This site asks a binder to cover greasy side chains on a helix and neighbouring strands while also accommodating charged residues, exposed backbone and glycine-containing loops. Burying hydrocarbon is generally favourable, but a polar group stripped of water needs a new partner. The target is a DUF4177 domain-containing protein, and the design is a 78-residue minibinder.

Target sequence: MSMIPPERLARERMVSADAVRDGRIDLRVYPYRHLVVTARRGWGHSGFQPLLEAVEHLSNYGWELVNISSIGDGHELYAVIRRTA

Starting design: SVGRLINNVKRLVEYLFKHAPQLAEELTEIFRKYLRGEISMKEMMRELLRVALRYLERVGDEEGIRRARELQRRVEAA

Predicted structure:
């Protein structure tokens, strides 16, 4: 399972809930205060639960939920999170 | 199944974000309560459905109301 390159993460400022849950990101070197976590609807599951699980996981590492919304005519949820300190 | 129930509630929430963006802060606060451990997943779904029904009744979406009330019953039975 390959890690998302830190330079790509900093460029895009966006990561999937699955990448968070799979441990494929390293936010220690991420230089910004805000990050977007996305989750889309898939076969047999909602993006809802993976998104919340990813945000909950990151809350243990100094991130908090700012807002949840939808994109792509409701096919995708995203959470804006920010560093608490 | 519980997975289908969660997916149906998620679809309704996506509908609300798209069609009633003024509700975004209220919906987000419900998610924050869940993340802080103040409410369970079931309680979160209950609160989300309450917000959805309030909107659907205001705009007069009778089929939406019927479906949301069915989801409410399923959440309480789960």
């Amino acid at each position: 399972m390959s890690m998302i390159p830190p330079e790509r993460l900093a460029r895009e400022r966006m990561v999937s809930a699955d990448a968070v849950r799979d441990g494929r990101i390293d936010l220690r070197v991420y230089p910004y205060r805000h990050l977007v976590v996305t989750a889309r609807r898939g076969w047999g599951h909602s993006g809802f639960q993976p998104l919340l699980e990813a945000v909950e996981h990151l809350s243990n590492y100094g991130w908090e939920l700012v807002n949840i919304s939808s994109i792509g005519d409701g096919h995708e949820l995203y959470a804006v999170i920010r560093r608490t300190a | 199944s519980v997975g289908r129930l969660i997916n149906n509630v998620k679809r309704l929430v996506e509908y609300l974000f798209k069609h009633a963006p003024q509700l975004a802060e209220e919906l987000t606060e419900i998610f924050r309560k869940y993340l802080r451990g103040e409410i369970s997943m079931k309680e979160m779904m209950r609160e989300l459905l309450r917000v959805a029904l309030r909107y659907l009744e205001r705009v007069g979406d009778e089929e939406g109301i019927r479906r949301a009330r069915e989801l409410q019953r399923r959440v309480e039975a789960a």

All structures and binding outcomes here are computed predictions, with no affinity measurements behind them. Each trial edits the working design, meaning the best binder so far, and is compared with it.

## Trial 1: N7F and F31L

N7F adds an aromatic ring to binder helix 1, and F31L removes one from helix 2. The starting design cannot be placed reliably on the target, so the original contacts are unknown. Predicted binding is reduced. The variant's placement is also uncertain, leaving no structural explanation.

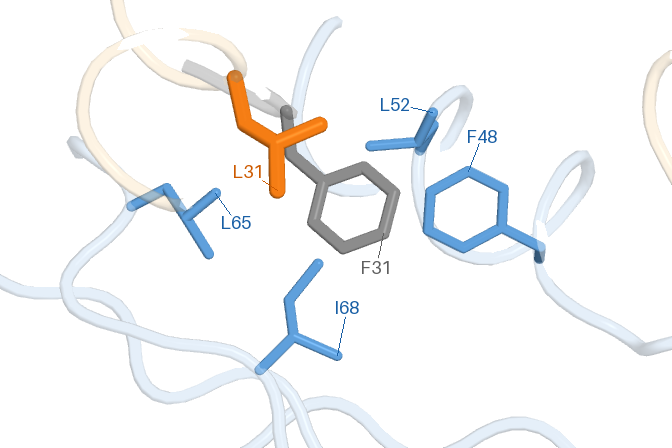
F31L near target F48, L52, L65 and I68, with the old side chain gray, the new one orange and target residues blue. Only one of the repeated predictions is pictured each time, with dashes for its possible hydrogen bonds; the text counts only contacts that most of the models share.

## Trial 2: N7H and E14V

N7H introduces an imidazole and E14V removes a negative charge, both at helix 1 positions with no established partners. The variant is a poorer predicted binder. It has no dependable binding mode, and the effects of the edits cannot be separated.

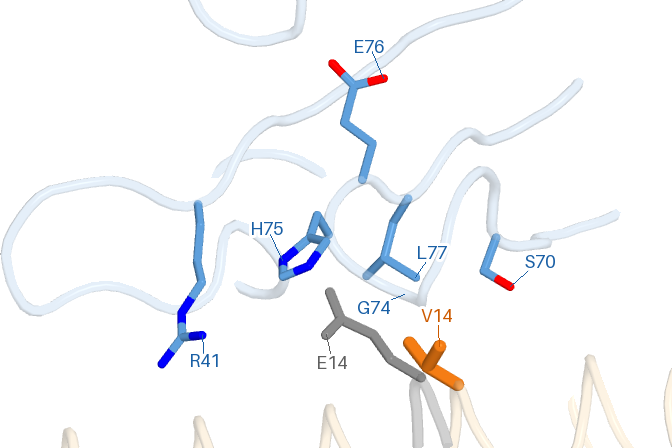
E14V near target R41, S70, G74 and L77.

## Trial 3: E14G and F31Y

E14G removes a side chain and F31Y adds a ring hydroxyl, again with the original contacts unknown. The pair is predicted to diminish binding, so the starting sequence remains the working design. The complex is still unresolved. Glycine may destabilise helix 1, but no contacts are available to support an explanation.

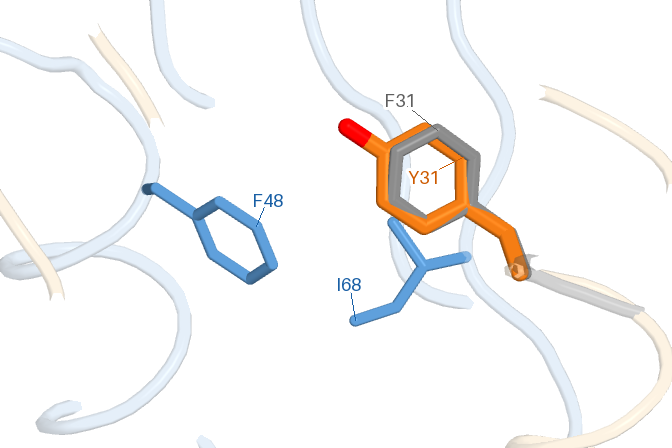
F31Y beside target F48 and I68, with the old binder laid onto the new pose.

## Trial 4: N7E and K10A

On helix 1, N7E adds a negative charge and K10A trims a long, positive side chain to a methyl group. Neither old residue has known contacts. Predicted binding is improved, and both edits are carried forward.

The binder now adopts a defined position. E7 rests against target H45 and S46, hydrogen-bonding to the serine's side chain and backbone, while A10 meets target F48 and Q49. The carboxylate may anchor the loop, or losing lysine may ease the approach to F48; neither contribution is isolated.

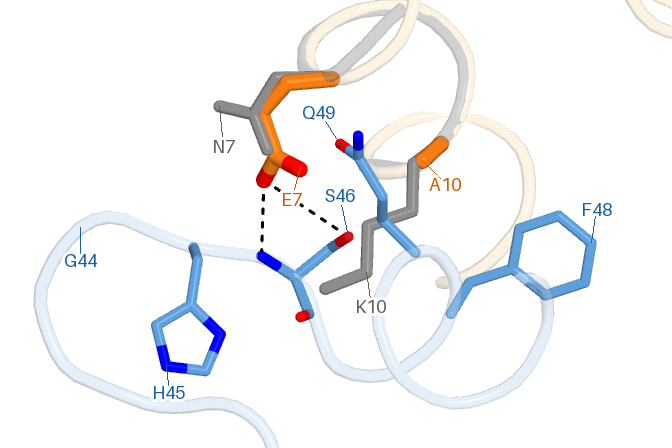
K10A and N7E with target H45, S46, F48 and Q49, with the old binder superimposed on the new pose.

## Trial 5: E7N and Y34L

E7N reverts the residue bonded to target S46. Y34L replaces a helix 2 tyrosine that lies against target E56 and hydrogen-bonds to it. Predicted affinity is much lower, and the binder no longer settles into a reliable position. Disturbing polar anchors on both helices may be more than this interface can bear.

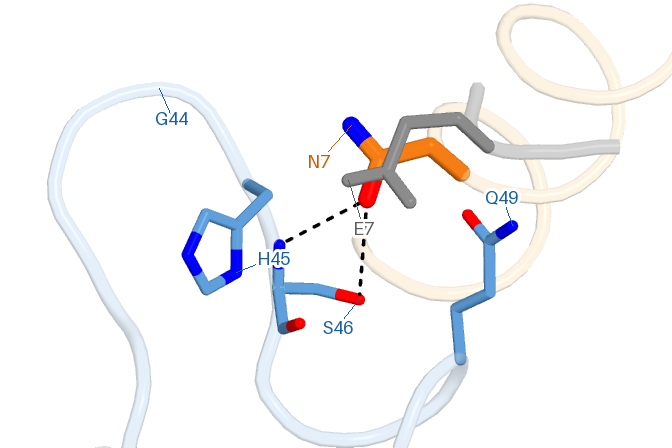
E7N beside target G44, H45, S46 and Q49.

## Trial 6: A10Y and F17L

A10Y enlarges the alanine touching target F48 and Q49. Further along helix 1, F17L replaces a ring that contacts target F48, I68 and L77. The pair is predicted to boost binding greatly and enters the working design.

Y10 keeps the alanine's partners and reaches target L52, whereas L17 only grazes target F48, I68, S70 and L77. Binder T28 gains a hydrogen bond to the target I68 backbone. Wider hydrophobic coverage by tyrosine is a plausible reason, although this trial cannot apportion the gain.

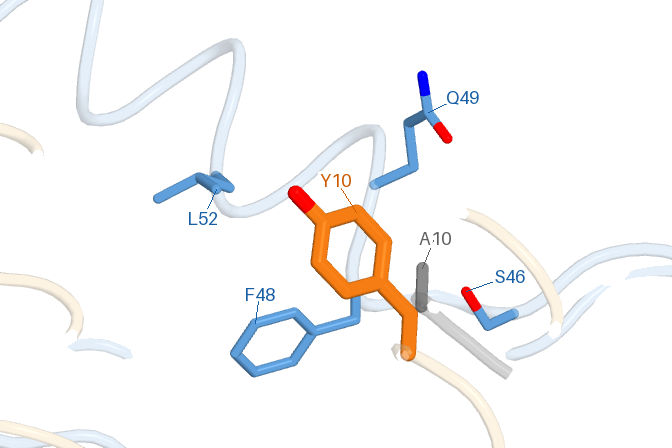
A10Y among target S46, F48, Q49 and L52.

## Trial 7: T28Q

T28Q lengthens a helix 2 residue that sits against target L65 and N67 and bonds to the I68 backbone. Predicted binding is sharply reduced.

Q28 retains the bond but touches target N67 and I68, leaving L65. Contacts also shift elsewhere: binder E14 trades target S46 and G47 for a salt bridge with R41, and binder K18 leaves target G74. This suggests that a longer side chain against the strands displaces the binder.

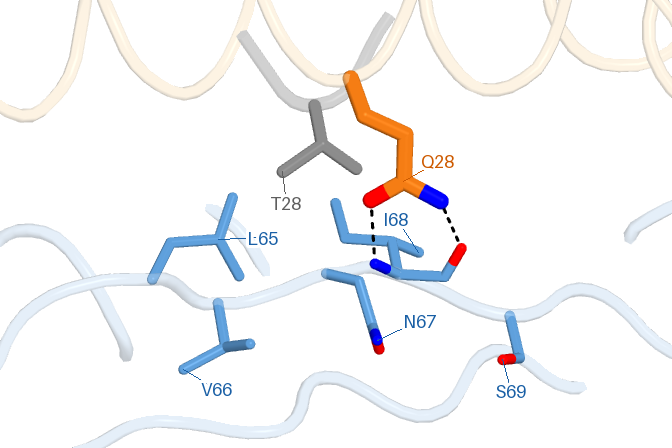
T28Q alongside target L65, V66, N67, I68 and S69.

## Trial 8: E7L

E7L puts a hydrocarbon in place of the glutamate that touches target H45 and hydrogen-bonds to S46. Predicted affinity is lower. L7 still touches target S46, but the position's hydrogen bonds and H45 contact disappear. Although binder E14 picks up a bond to S46, the loop appears to prefer a polar partner at position 7.

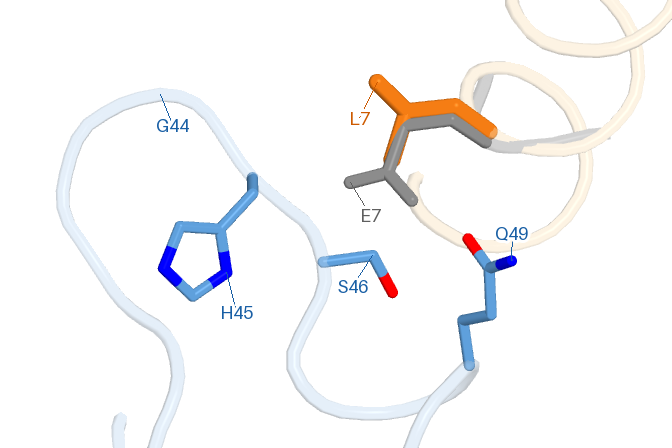
E7L near target G44, H45, S46 and Q49.

## Trial 9: R11Y

R11Y replaces a helix 1 arginine that bonds to the target G44 backbone and lies near the similarly charged target R41. The variant is a better predicted binder and becomes the working design.

Y11 lies along target H45 and S46 and hydrogen-bonds to the H45 backbone. Binder E14 gains a salt bridge with target R41, and binder L17 settles against target F48. The benefit probably combines relief of charge repulsion with a closer fit to the loop.

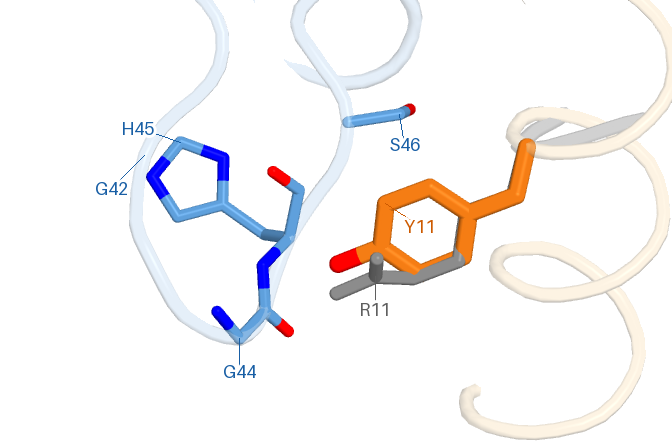
R11Y beside target G42, G44, H45 and S46.

## Trial 10: F31Q

F31Q substitutes an amide for the helix 2 ring nestled among target F48, L52 and I68. The edit is predicted to diminish binding severely, and no trustworthy arrangement of the complex remains. Glutamine probably covers this hydrophobic patch poorly and is costly to bury without hydrogen-bond partners.

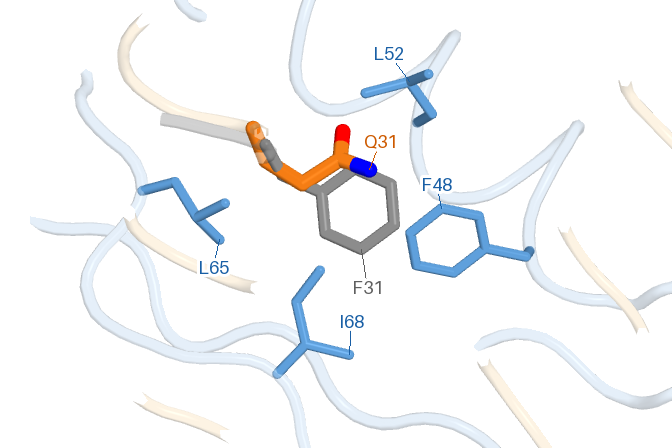
F31Q among target F48, L52, L65 and I68.

## Trial 11: L17F

L17F restores the original phenylalanine where leucine touches target F48 and S70. Predicted affinity is higher, and the edit is kept.

F17 adds target I68 to those contacts, and binder R32 gains a bond to the target V66 backbone, although binder E7 and E14 give up some loop interactions. The ring probably fills the hydrophobic patch better. This also suggests that A10Y drove the gain in trial 6.

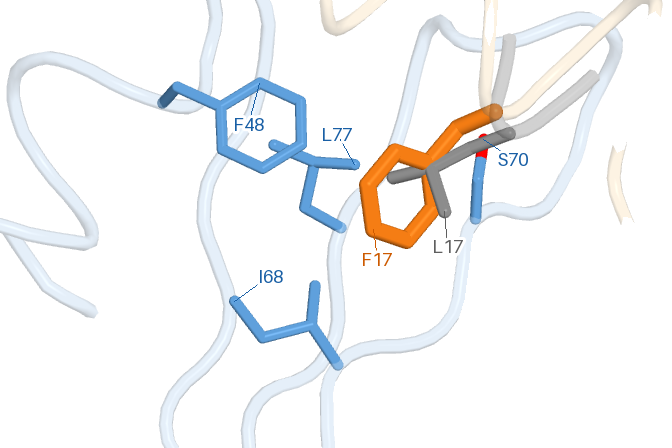
L17F with target F48, I68, S70 and L77.

## Trial 12: Y10F and V13A

Y10F removes the hydroxyl from the ring covering target F48, Q49 and L52, while V13A shortens a helix 1 valine touching F48. Predicted binding is reduced. Both new residues keep the same partners, while binder F17 loses target S70 and binder K18 bonds to the target D73 backbone. Thinner coverage of F48 may matter, but the contacts do not establish the cause.

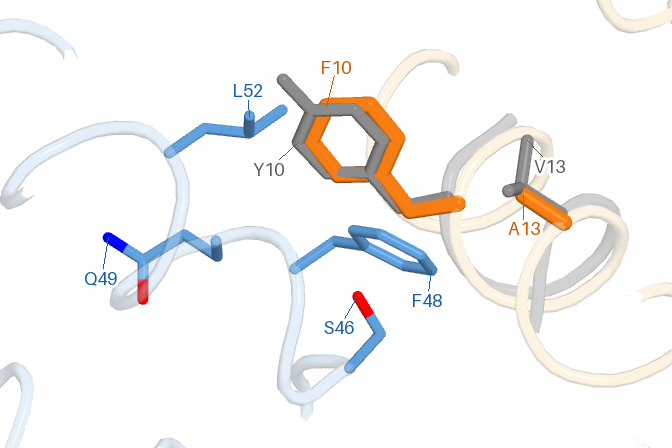
Y10F and V13A near target S46, F48, Q49 and L52.

## Trial 13: Y11F and E14D

Y11F takes the hydroxyl from the tyrosine bonded to the target H45 backbone. E14D shortens the glutamate that pairs with target R41 and touches F48 and G74. The result is a far poorer predicted binder.

F11 stays against the loop without the hydrogen bond. D14 bonds to target S46 and the G47 backbone instead of reaching R41, and binder E7 loses its hold on the target. The polar network appears sensitive to side-chain reach and bonding groups, though neither edit can be blamed alone.

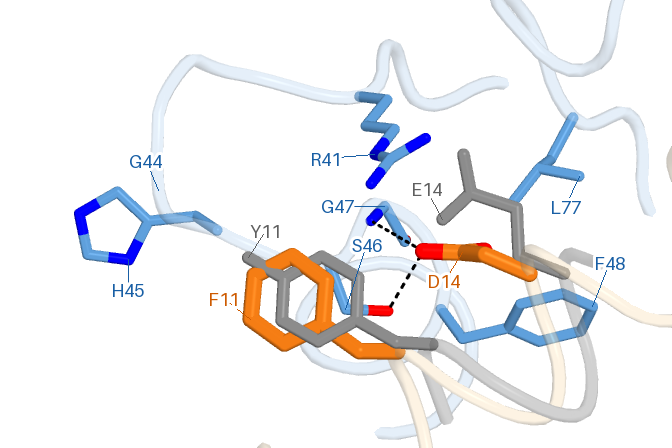
E14D and Y11F with target R41, H45, S46, G47 and F48.

## Trial 14: K18H and T28F

K18H changes a helix 1 lysine touching target D73, and T28F enlarges the threonine against target L65 and N67. Predicted affinity is much lower.

H18 makes no persistent contact, F28 meets target N67 and I68, and binder F17 loses target S70. Like glutamine earlier, F28 gives up target L65. Limited room at position 28 would fit both results, although K18H may contribute here.

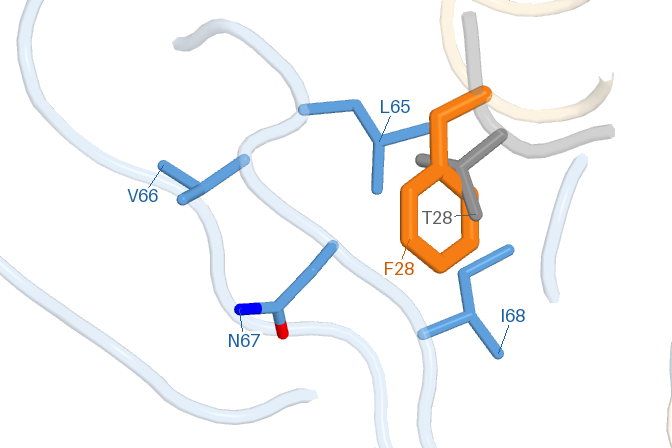
T28F alongside target L65, V66, N67 and I68.

## Trial 15: F17Q and F31Y

F17Q replaces the ring contacting target F48, I68 and S70, and F31Y adds a hydroxyl to the ring contacting target F48, L52 and I68. Predicted binding is greatly reduced, and the binder's placement becomes uncertain. Both edits bring polar groups to the same greasy surface, which probably disfavours its burial.

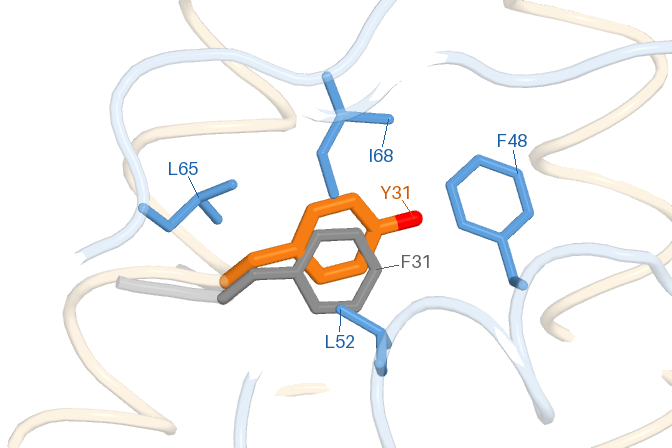
F31Y among target F48, L52, L65 and I68.

## Trial 16: E7N and Y34L

The edits of trial 5, E7N and Y34L, recur in the current working design. Here E7 touches target H45 and Q49 and bonds to the S46 backbone, while Y34 bonds to target E56. Predicted binding is essentially unchanged, and the edits are not adopted.

N7 touches target H45 and bonds to the G44 and S46 backbones, while L34 has no lasting partner. Binder Y10 and E14 gain contact with target S46. The contrast with trial 5 suggests that an interface containing Y10 and Y11 depends less on E7 and Y34.

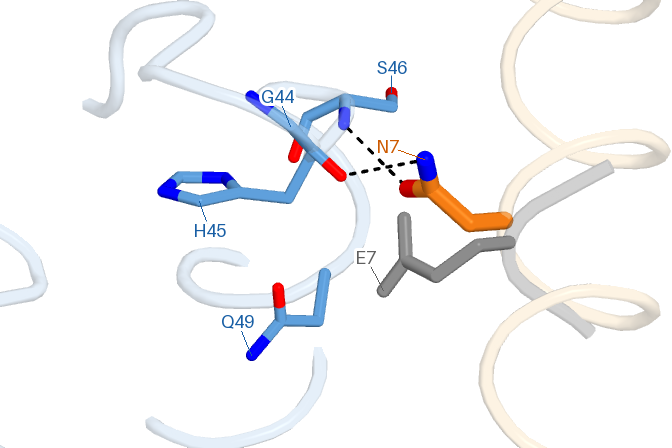
E7N next to target G44, H45, S46 and Q49.

## Trial 17: E7N and Y10F

E7N again alters the glutamate bonded to the target S46 backbone, now with Y10F at the ring over target F48, Q49 and L52. Predicted affinity is about the same, and the working design stands.

N7 bonds to the target G44 and S46 backbones, and F10 keeps the tyrosine's partners. Binder Y34, L35 and M44 gain contact with target L52. The hydroxyl at position 10 seems dispensable, making V13A the likelier cause of the loss in trial 12.

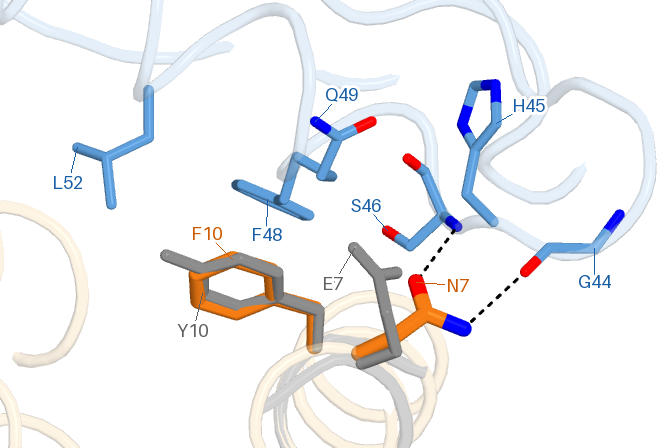
E7N and Y10F with target G44, H45, S46, F48, Q49 and L52.

## Trial 18: N8D and Y11D

N8D and Y11D add negative charges to helix 1. N8 has no consistent target contact, whereas Y11 lies against target H45 and S46 and bonds to the H45 backbone. The pair is predicted to diminish binding. D8 remains unengaged, and D11 only brushes target S46. Aspartate probably lacks the reach and surface of tyrosine, although an effect of N8D cannot be excluded.

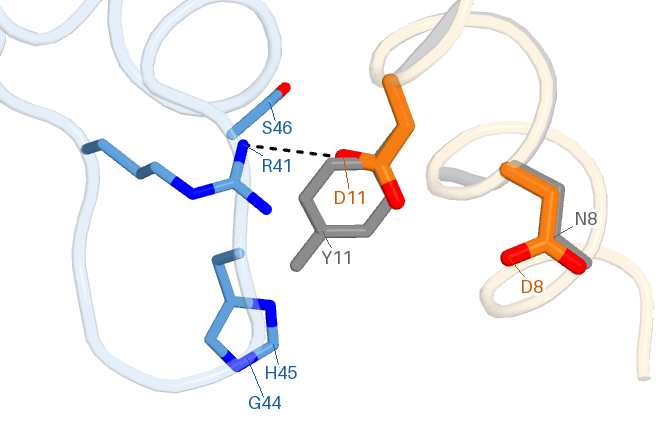
Y11D and N8D near target R41, G44, H45 and S46.

## The resulting design

The best design overall comes from trial 11 and differs from the start by N7E, K10Y and R11Y. It is a far better predicted binder, with a confidently modelled interface.

Final sequence: SVGRLIENVYYLVEYLFKHAPQLAEELTEIFRKYLRGEISMKEMMRELLRVALRYLERVGDEEGIRRARELQRRVEAA

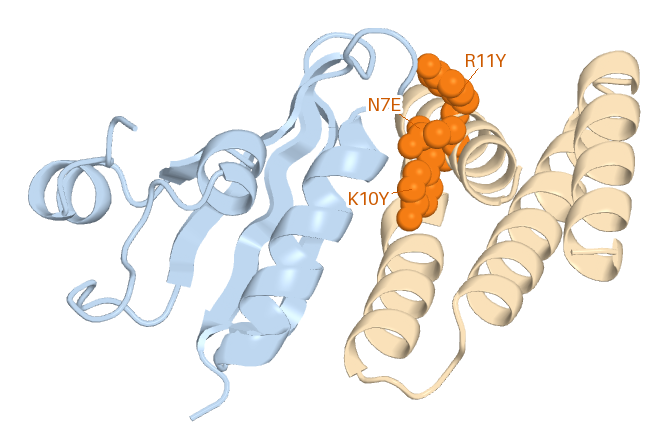
The whole final complex, with the target pale blue, the binder pale orange and side chains that differ from the start as orange spheres.

## What the target wants

The predictions favour a hydrophobic centre over target F48, L52 and I68, supplied by binder F17, F31 and an aromatic ring at position 10, probably supported by V13. At the target loop, they favour a hydrogen-bonding residue at binder position 7 (glutamate, or asparagine in the later interface), tyrosine at 11, and a glutamate at 14 that reaches target R41. Compact T28 suits the target strands, while the bond from binder Y34 to target E56 appears expendable once the rest is established.

The predictions argue against polar groups at binder positions 17 and 31, larger side chains at 28, leucine at 7, arginine or aspartate at 11, and removing the Y11 hydroxyl while shortening E14. Several of these preferences rest on paired edits and may depend on the surrounding interface.